The target is an MftR C-terminal domain-containing protein from Actinomycetes. The site is a largely helical surface, with hydrophobic side chains flanked by charged ones and an acidic loop.

Target sequence: MSARHLEKQTVWRLTLTQALAERTTPPRPTTVGLAVKAAAALNCLNIAVDHWTESDGRLDLDDLLDEAFAALGPR

Starting antibody Fv: VH: QVQLQQSGPGLVKPSQTLSLTCTVAGGVFWFILMYWSWIRQPAGKGLEWIGRIFVGGDTVYNPSLKSRVTISVDTSKNQFSLRLSSVTAEDTAVYYCARDLFLPKTDGFALKVWGKGTTVTVSS VL: AIRMTQSPSSLSASVGDRVTITCQASQDKGSGANWYQQKPGKAPKLLIYVSDRLHTGVPSRFSGSGFGTDFTFTISSLQPEDIATYYCQQTYDETLTFGQGTKLEIK

A model of the two together, with the target as the first chain:
Amino acid sequence: MSARHLEKQTVWRLTLTQALAERTTPPRPTTVGLAVKAAAALNCLNIAVDHWTESDGRLDLDDLLDEAFAALGPR
Amino acid sequence: QVQLQQSGPGLVKPSQTLSLTCTVAGGVFWFILMYWSWIRQPAGKGLEWIGRIFVGGDTVYNPSLKSRVTISVDTSKNQFSLRLSSVTAEDTAVYYCARDLFLPKTDGFALKVWGKGTTVTVSS
Amino acid sequence: AIRMTQSPSSLSASVGDRVTITCQASQDKGSGANWYQQKPGKAPKLLIYVSDRLHTGVPSRFSGSGFGTDFTFTISSLQPEDIATYYCQQTYDETLTFGQGTKLEIK
């Protein structure tokens, strides 16, 4: 993963937490639960991308993402 | 599997704003964790990348269009949209939305999944 | 900004022929090249990324190679369904640049 991509992830967690909060009906303030959800989703992405990169692109990234999200449990 | 569905009018008058929407089928994490791009192609001509958005962060535009283009998201509907202002006949093209895949090894991008395209005609 | 010069702009070949298309970047920014196929009336489809990696589901008759500024796309044995326009593409400073395209026709 490039250094530029990694340096932005703290800001992304905050912005994604806000996006999740705005998605609810009705929209609600951010919570610890939504922050944990955003952080977990980013970790799923990062780990799937790491595995995909180590495979030099031979594995399918979308299959790895499906596997990572499934490991978190029911949606 | 991520699927893209495009919507928006096919006819726009000169000087008005072209507005298109792309809806991403899949869960919210597939929408908020991926990069999304717009591309256009005038009839019989090549491809021109317009810009890219990431819900958690940056929006990047083609410098040749930057003064007239806005890409935005609606997270509640898994949608991202293109607005191109002050259109002329030169903006007549097929417009595509696409999933823009970040390639960490090279810091590059590839357009992995494409919408079907929307033909937009700019005419009186 | 990177300029991508693609050659040839069009070509005509017979079924079974080996077809080669080249693409030259105006600068070496350490990027590979991506290759897309666009059949008439359809959206483009990613075939090859990072110069030589086949996208999932792409037939093995398609291949790519190259480094620096010079990239090559090859169809080892042309099939009728390969009638399309082919584009190369690179990234420079987060922006995407395409070659002008190569229209491939069957004799």
């Amino acid at each position: 993963m490039s250094a530029r991509h990694l340096e932005k992830q703290t800001v992304w967690r905050l912005t994604l937490t806000q996006a999740l909060a705005e998605r609810t009906t009705p929209p609600r303030p951010t919570t610890v639960g939504l922050a944990v959800k955003a952080a977990a989703a980013l970790n799923c992405l990062n780990i799937a991308v790491d595995h995909w990169t180590e495979s030099d692109g031979r594995l399918d990234l979308d299959d790895l993402l499906d596997e990572a999200f499934a490991a978190l449990g029911p949606r | 599997q991520v699927q893209l569905q495009q919507s928006g009018p096919g006819l726009v008058k000169p000087s008005q704003t072209l507005s298109l929407t792309c809806t991403v089928a899949g869960g919210v994490f597939w929408f908020i964790l991926m990069y999304w791009s717009w591309i256009r192609q005038p009839a019989g001509k090549g491809l021109e990348w317009i810009g890219r958005i990431f819900v958690g962060g940056d929006t990047v535009y083609n410098p040749s269009l930057k003064s007239r283009v806005t890409i935005s998201v609606d997270t509640s509907k898994n949608q991202f949209s293109l607005r191109l202002s002050s259109v002329t006949a030169e903006d007549t093209a097929v417009y595509y939305c696409a999933r823009d895949l970040f390639l960490p090894k090279t810091d590059g991008f590839a357009l992995k999944v494409w919408g079907k395209g929307t033909t937009v005609t700019v005419s009186s | 900004a990177i300029r991508m010069t693609q050659s040839p702009s069009s070509l005509s070949a017979s079924v079974g022929d080996r077809v080669t298309i080249t693409c030259q970047a105006s600068q070496d920014k350490g990027s590979g090249a991506n290759w897309y196929q666009q059949k008439p009336g359809k959206a483009p489809k990613l075939l090859i990324y990072v110069s030589d990696r086949l996208h999932t589901g792409v037939p093995s008759r398609f291949s790519g190679s190259g480094f620096g500024t010079d990239f090559t796309f090859t169809i080892s044995s042309l099939q009728p369904e390969d009638i399309a326009t082919y584009y190369c593409q690179q990234t420079y400073d987060e922006t995407l640049t395409f070659g002008q395209g190569t229209k491939l026709e069957i004799k």

Binder residues are marked HC (heavy chain) or LC (light chain) and numbered sequentially along each chain; unmarked residues are the target's. All structures and binding effects here are computed, not measured.

Problem: HC F54 in CDR-H2 rests on W12, and HC P104 in CDR-H3 on V49. What does HC F54N/P104V do?

Solution: Computed binding goes down. The pose changes, with HC V104 against K8, W12 and W52, and HC N54 finding no stable partner. Losing either aromatic packing or proline's rigidity could be responsible.

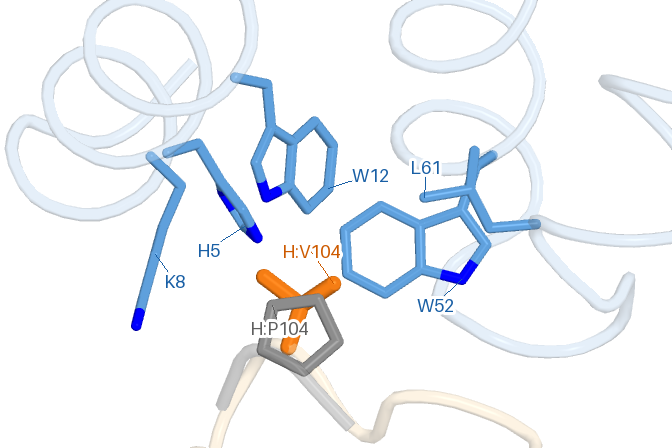
HC P104V near H5, K8, W12, W52 and L61, with the old binder overlaid on the new pose (old side chain gray, new orange, target blue). In every panel, a dashed line is a polar contact in that particular model; a bond that most other predictions lack is treated as absent in the text.

Problem: HC D58 in CDR-H2 forms a salt bridge with K8, and HC L103 in CDR-H3 lies against W52. How does HC D58N/L103W fare?

Solution: Predicted binding is improved, and this becomes the working design. HC N58 gives up the salt bridge, while HC W103 covers W52, T53, D56 and G57. The broader ring plausibly helps, though neither replacement is tested alone.

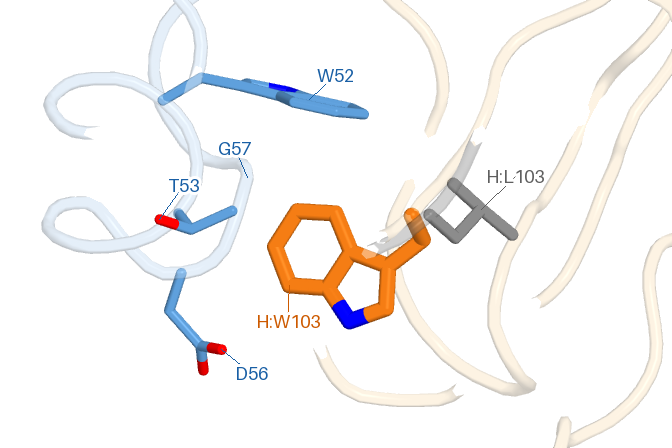
HC L103W beside W52, T53, D56 and G57.

Problem: HC K112 in CDR-H3 pairs with both D60 and D62. What happens with HC K112Y?

Solution: Computed binding drops sharply. Tyrosine hydrogen bonds to D60, but both salt bridges disappear. This acidic patch appears to want a positive charge.

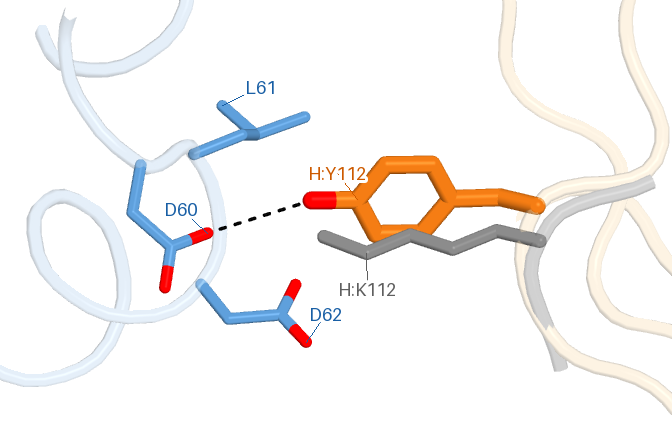
HC K112Y with D60, L61 and D62.

Problem: HC V28 in CDR-H1 packs against R23, and HC G56 in CDR-H2 grazes W12, T15 and L16. What comes of HC V28S/G56S?

Solution: The pair underperforms badly in silico. Both serines make only faint contact, and HC L33 slips from A41 and L42 toward L16, suggesting that CDR-H1 sits less well.

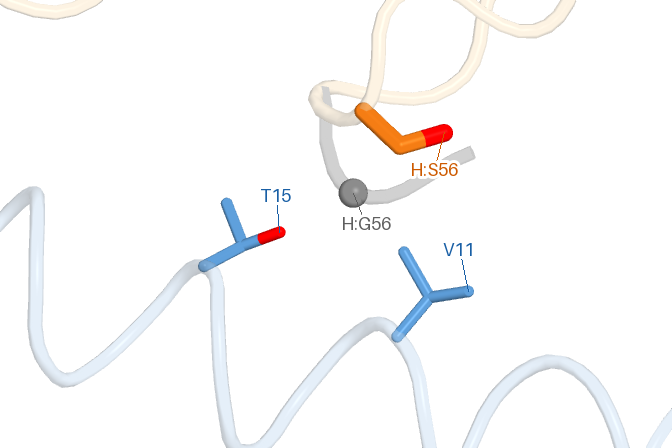
HC G56S near V11 and T15, with the old binder overlaid on the new pose.

Problem: HC F29 in CDR-H1 touches L20, A41, F69 and R75, while HC F54 lies on W12. What is the effect of HC F29H/F54Y?

Solution: Predicted binding is reduced. HC Y54 still meets W12, but HC H29 retains only F69. Histidine may be too small and polar for this mostly hydrophobic patch.

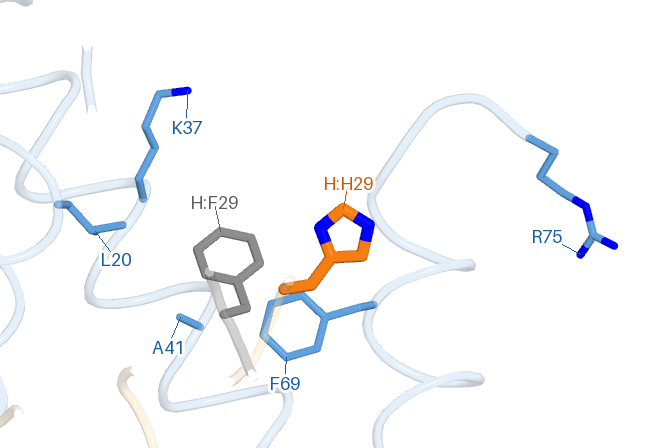
HC F29H with L20, K37, A41, F69 and R75.

Problem: With HC F29 still against those same residues, how does HC F29Y compare?

Solution: It is computed to be favorable and is carried forward. Tyrosine keeps A41 and F69 and trades L20 and R75 for L16 and L72. HC I32 and HC L33 also gain contact with W12, so the loop probably settles more snugly.

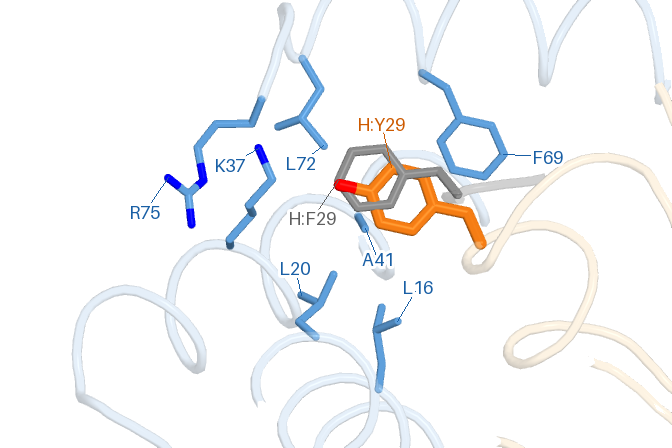
HC F29Y among L16, L20, K37, A41, F69, L72 and R75.

Problem: HC I32 in CDR-H1 packs on T15, L16 and A19 and makes a backbone hydrogen bond with W12. HC F102 in CDR-H3 only brushes H5 and W52. What follows from HC I32G/F102V?

Solution: Computed binding falls steeply, so the working design stays. HC G32 holds no lasting contact, and HC V102 merely skims W12. Stripping a hydrophobic side chain from the helix face is the likelier cost.

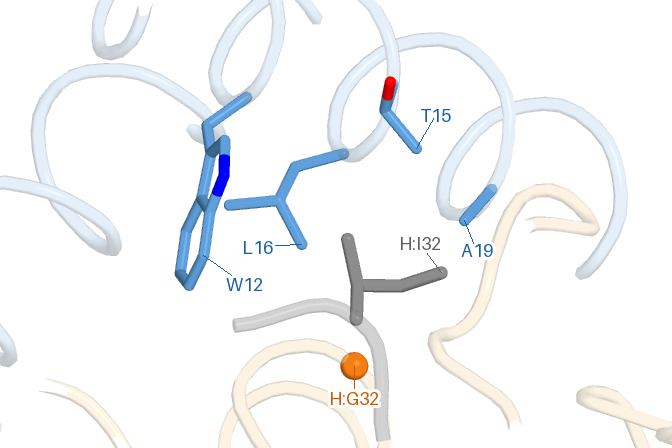
HC I32G with W12, T15, L16 and A19.

Problem: In CDR-H1, HC L33 sits in a pocket of W12, L16, A41, L42, L45 and F69, while HC M34 lightly touches W12, L45 and L65. What about HC L33F/M34Y?

Solution: This design is computed to be highly unfavorable. No reliable pose emerges, so contacts cannot explain the result. Two adjacent rings may crowd the loop.

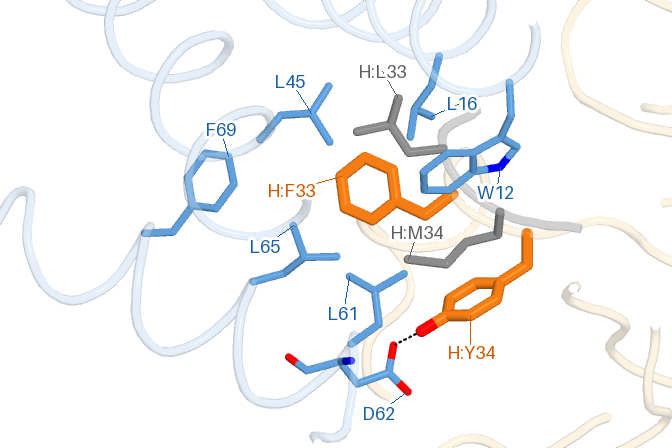
HC L33F/M34Y with W12, L16, L45, L61, D62, L65 and F69.

Problem: HC G56 grazes V11 and T15, and HC G57 grazes V11. How does HC G56L/G57H perform?

Solution: Predicted binding is essentially unchanged, and the pair is not kept. HC L56 packs against W12, T15 and L16, while HC H57 hardly reaches W12. HC Y29 loses L16 and L72 as it gains L20, so gains and losses may cancel.

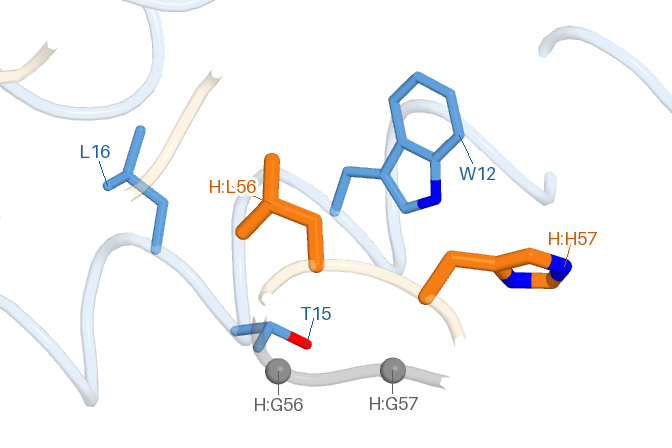
HC G56L/G57H near W12, T15 and L16, with the old binder overlaid on the new pose.

Problem: HC I32 lies along T15, L16 and A19, and HC G56 is just within reach of V11 and T15. Where does HC I32N/G56Y lead?

Solution: Predicted binding is greatly reduced. HC Y56 takes over T15, L16 and A19, leaving HC N32 faintly touching R23, without the bond to W12. The ring apparently cannot stand in for isoleucine's fit.

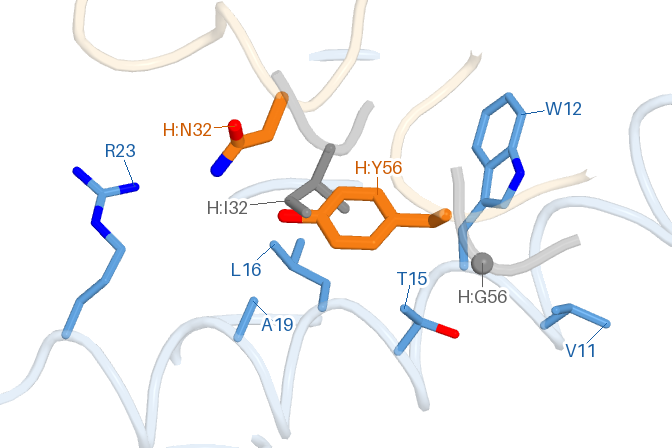
HC I32N/G56Y with V11, W12, T15, L16, A19 and R23.

Problem: Framework residue LC Y49 packs on W52 and hydrogen bonds to it and to the G57 backbone. LC R53 in CDR-L2 leans on D56. What does LC Y49F/R53Y do?

Solution: Computed binding holds about level, and the working design stands. LC F49 packs against W52 and G57, and LC Y53 against D56. Packing seems sufficient at this edge, even without those hydrogen bonds.

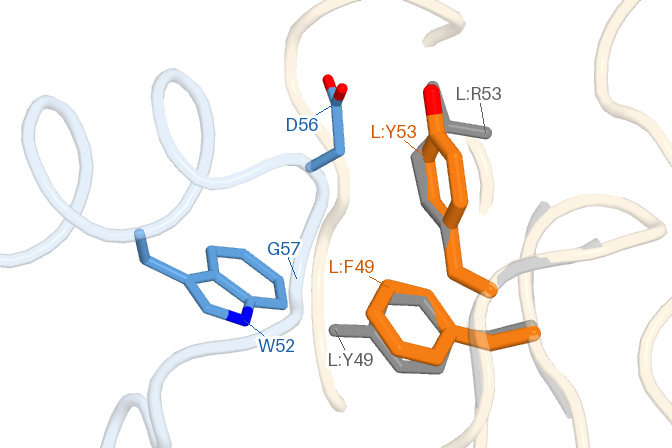
LC Y49F/R53Y beside W52, D56 and G57.

Problem: HC L33 occupies its hydrophobic pocket, and HC F102 skims H5 and W52. How does HC L33H/F102M fare?

Solution: It underperforms by a wide margin in silico. HC H33 loses A41 and F69, while HC M102 stays peripheral. Burying a polar ring among hydrophobic side chains is the probable penalty.

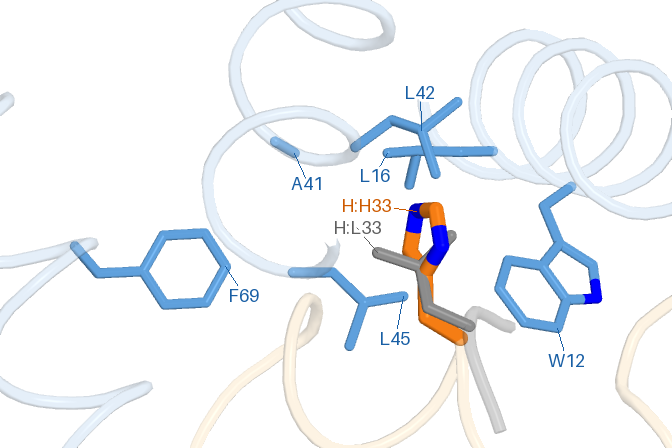
HC L33H among W12, L16, A41, L42, L45 and F69.

Problem: HC L33 lines that same pocket, and HC G57 scarcely meets V11. What happens with HC L33F/G57L?

Solution: Computed binding goes up, giving a new working design. HC F33 keeps all of leucine's partners, and HC L57 adds packing on E7 and V11. Either could supply the gain. Since phenylalanine fits here, HC M34Y becomes the suspect in the earlier pairing.

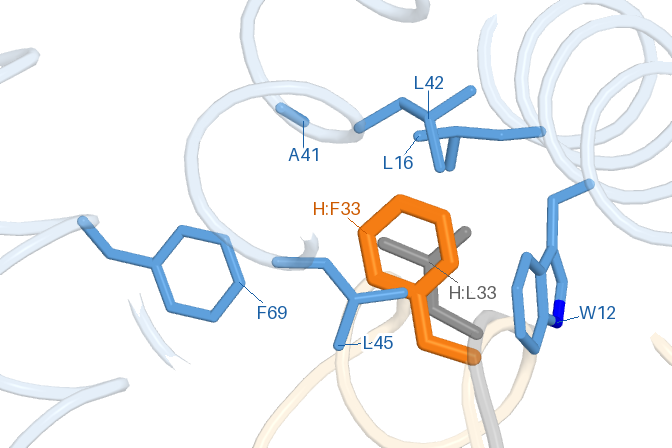
HC L33F among W12, L16, A41, L42, L45 and F69.

Problem: HC F33 now occupies the pocket, and LC R53 forms a salt bridge with D56. What comes of HC F33Y/LC R53Y?

Solution: Predicted binding is sharply reduced. The pose shifts, HC Y33 loses W12, L42 and L45, and LC Y53 disengages. LC R53Y was tolerated alongside LC Y49F, which points toward a hydroxyl that the pocket cannot accommodate.

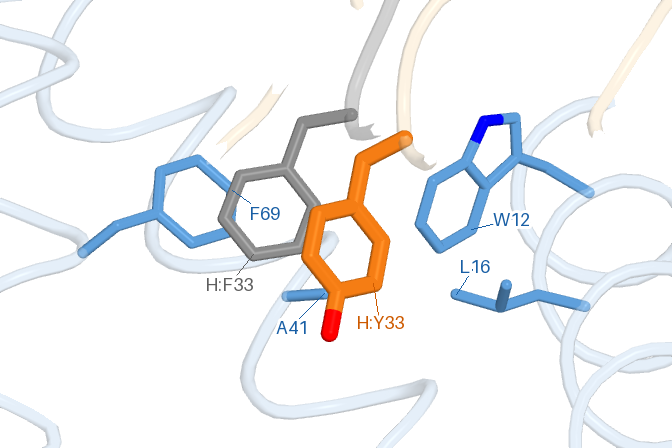
HC F33Y with W12, L16, A41 and F69, with the old binder overlaid on the new pose.

Problem: HC W30 in CDR-H1 covers D62 and L65, near HC F33 in its pocket. How does HC W30N/F33W compare?

Solution: The pair is computed to be strongly unfavorable. HC N30 makes no persistent contact, and HC W33 keeps only W12, L42 and L45. Asparagine may be too small for its place, and tryptophan too large for the pocket.

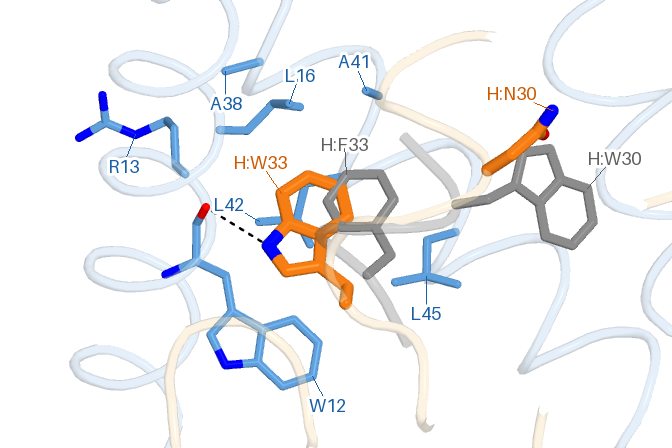
HC W30N/F33W with W12, R13, L16, A38, A41, L42 and L45.

Problem: HC N58 makes only glancing contact with R4. What is the effect of HC N58Y?

Solution: Computed binding goes down steeply. Tyrosine finds no steady partner, while HC F54 loses V11 and HC L57 loses E7. The ring may disturb CDR-H2, though contacts explain little of so large a drop.

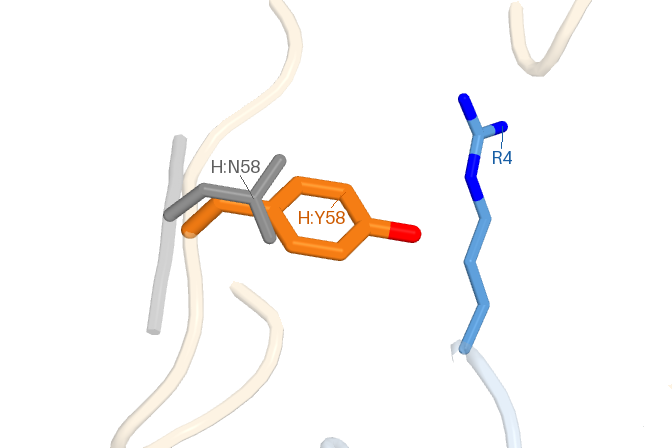
HC N58Y near R4.

Problem: HC W30 rests on D62 and L65, and HC I32 on T15 and L16. What follows from HC W30L/I32L?

Solution: This design underperforms heavily in silico. HC L30 scarcely reaches L65, and HC L32 keeps L16 and the backbone bond with W12 but loses T15. Shape seems to matter here as well as hydrophobicity.

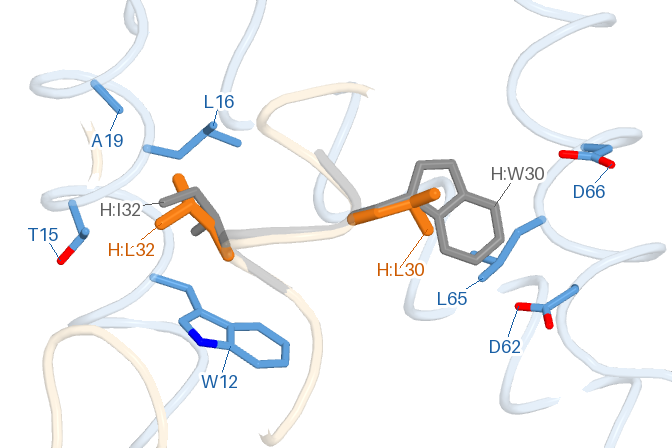
HC W30L/I32L with W12, T15, L16, A19, D62, L65 and D66.

Problem: HC Y35 in CDR-H1 hydrogen bonds to K8, and HC G56 grazes V11 and T15. What does HC Y35D/G56Q do?

Solution: Predicted binding is much reduced, and neither replacement is kept. HC D35 forms a salt bridge with K8 and HC Q56 packs on T15, so the new contacts do not account for the loss. Tyrosine may help support the surrounding loops.

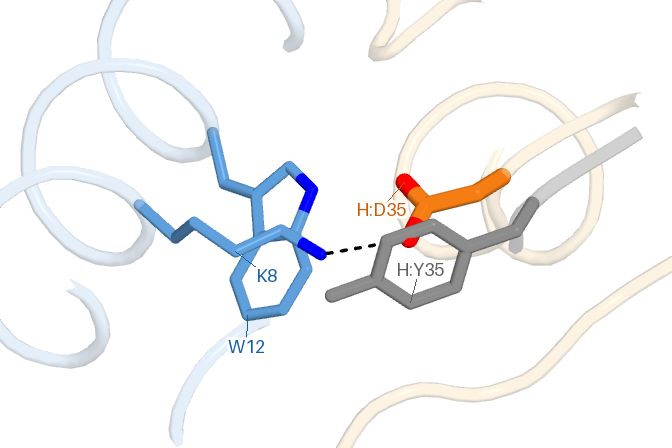
HC Y35D with K8 and W12.

The best design overall carries HC F29Y/L33F/G57L/D58N/L103W. It far outperforms the start in silico, with a confidently predicted interface.

Final sequence: VH: QVQLQQSGPGLVKPSQTLSLTCTVAGGVYWFIFMYWSWIRQPAGKGLEWIGRIFVGLNTVYNPSLKSRVTISVDTSKNQFSLRLSSVTAEDTAVYYCARDLFWPKTDGFALKVWGKGTTVTVSS VL: AIRMTQSPSSLSASVGDRVTITCQASQDKGSGANWYQQKPGKAPKLLIYVSDRLHTGVPSRFSGSGFGTDFTFTISSLQPEDIATYYCQQTYDETLTFGQGTKLEIK

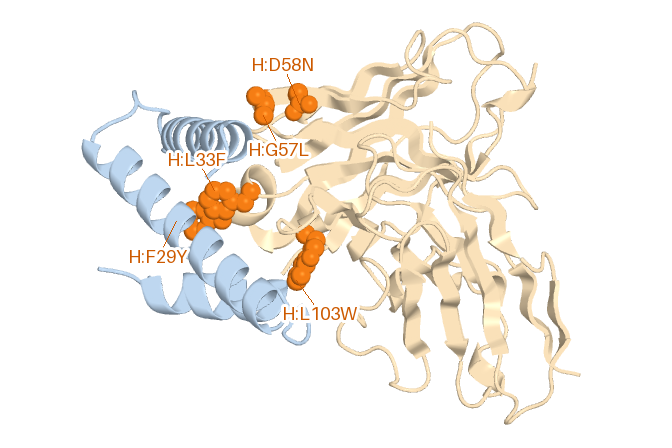
The final complex, with the target pale blue, the binder pale orange and side chains that differ from the start as orange spheres.

The predictions favor a largely hydrophobic CDR-H1 at the heart of this interface: phenylalanine or leucine at HC 33 in the pocket between W12 and F69, tyrosine at HC 29, tryptophan at HC 30 over L65, and isoleucine at HC 32 along T15 and L16. Around it, the favored design has HC F54 on W12, HC L57 on V11, HC W103 across W52 and its adjoining loop, and positively charged HC K112 against D60 and D62. The light chain edge appears more forgiving.

The predictions argue against removing that charge or placing tyrosine at HC 58. From paired replacements, they also caution against polar or oversized rings at HC 33, tyrosine at HC 34, aspartate at HC 35, and shrinking or reshaping HC 30 and HC 32.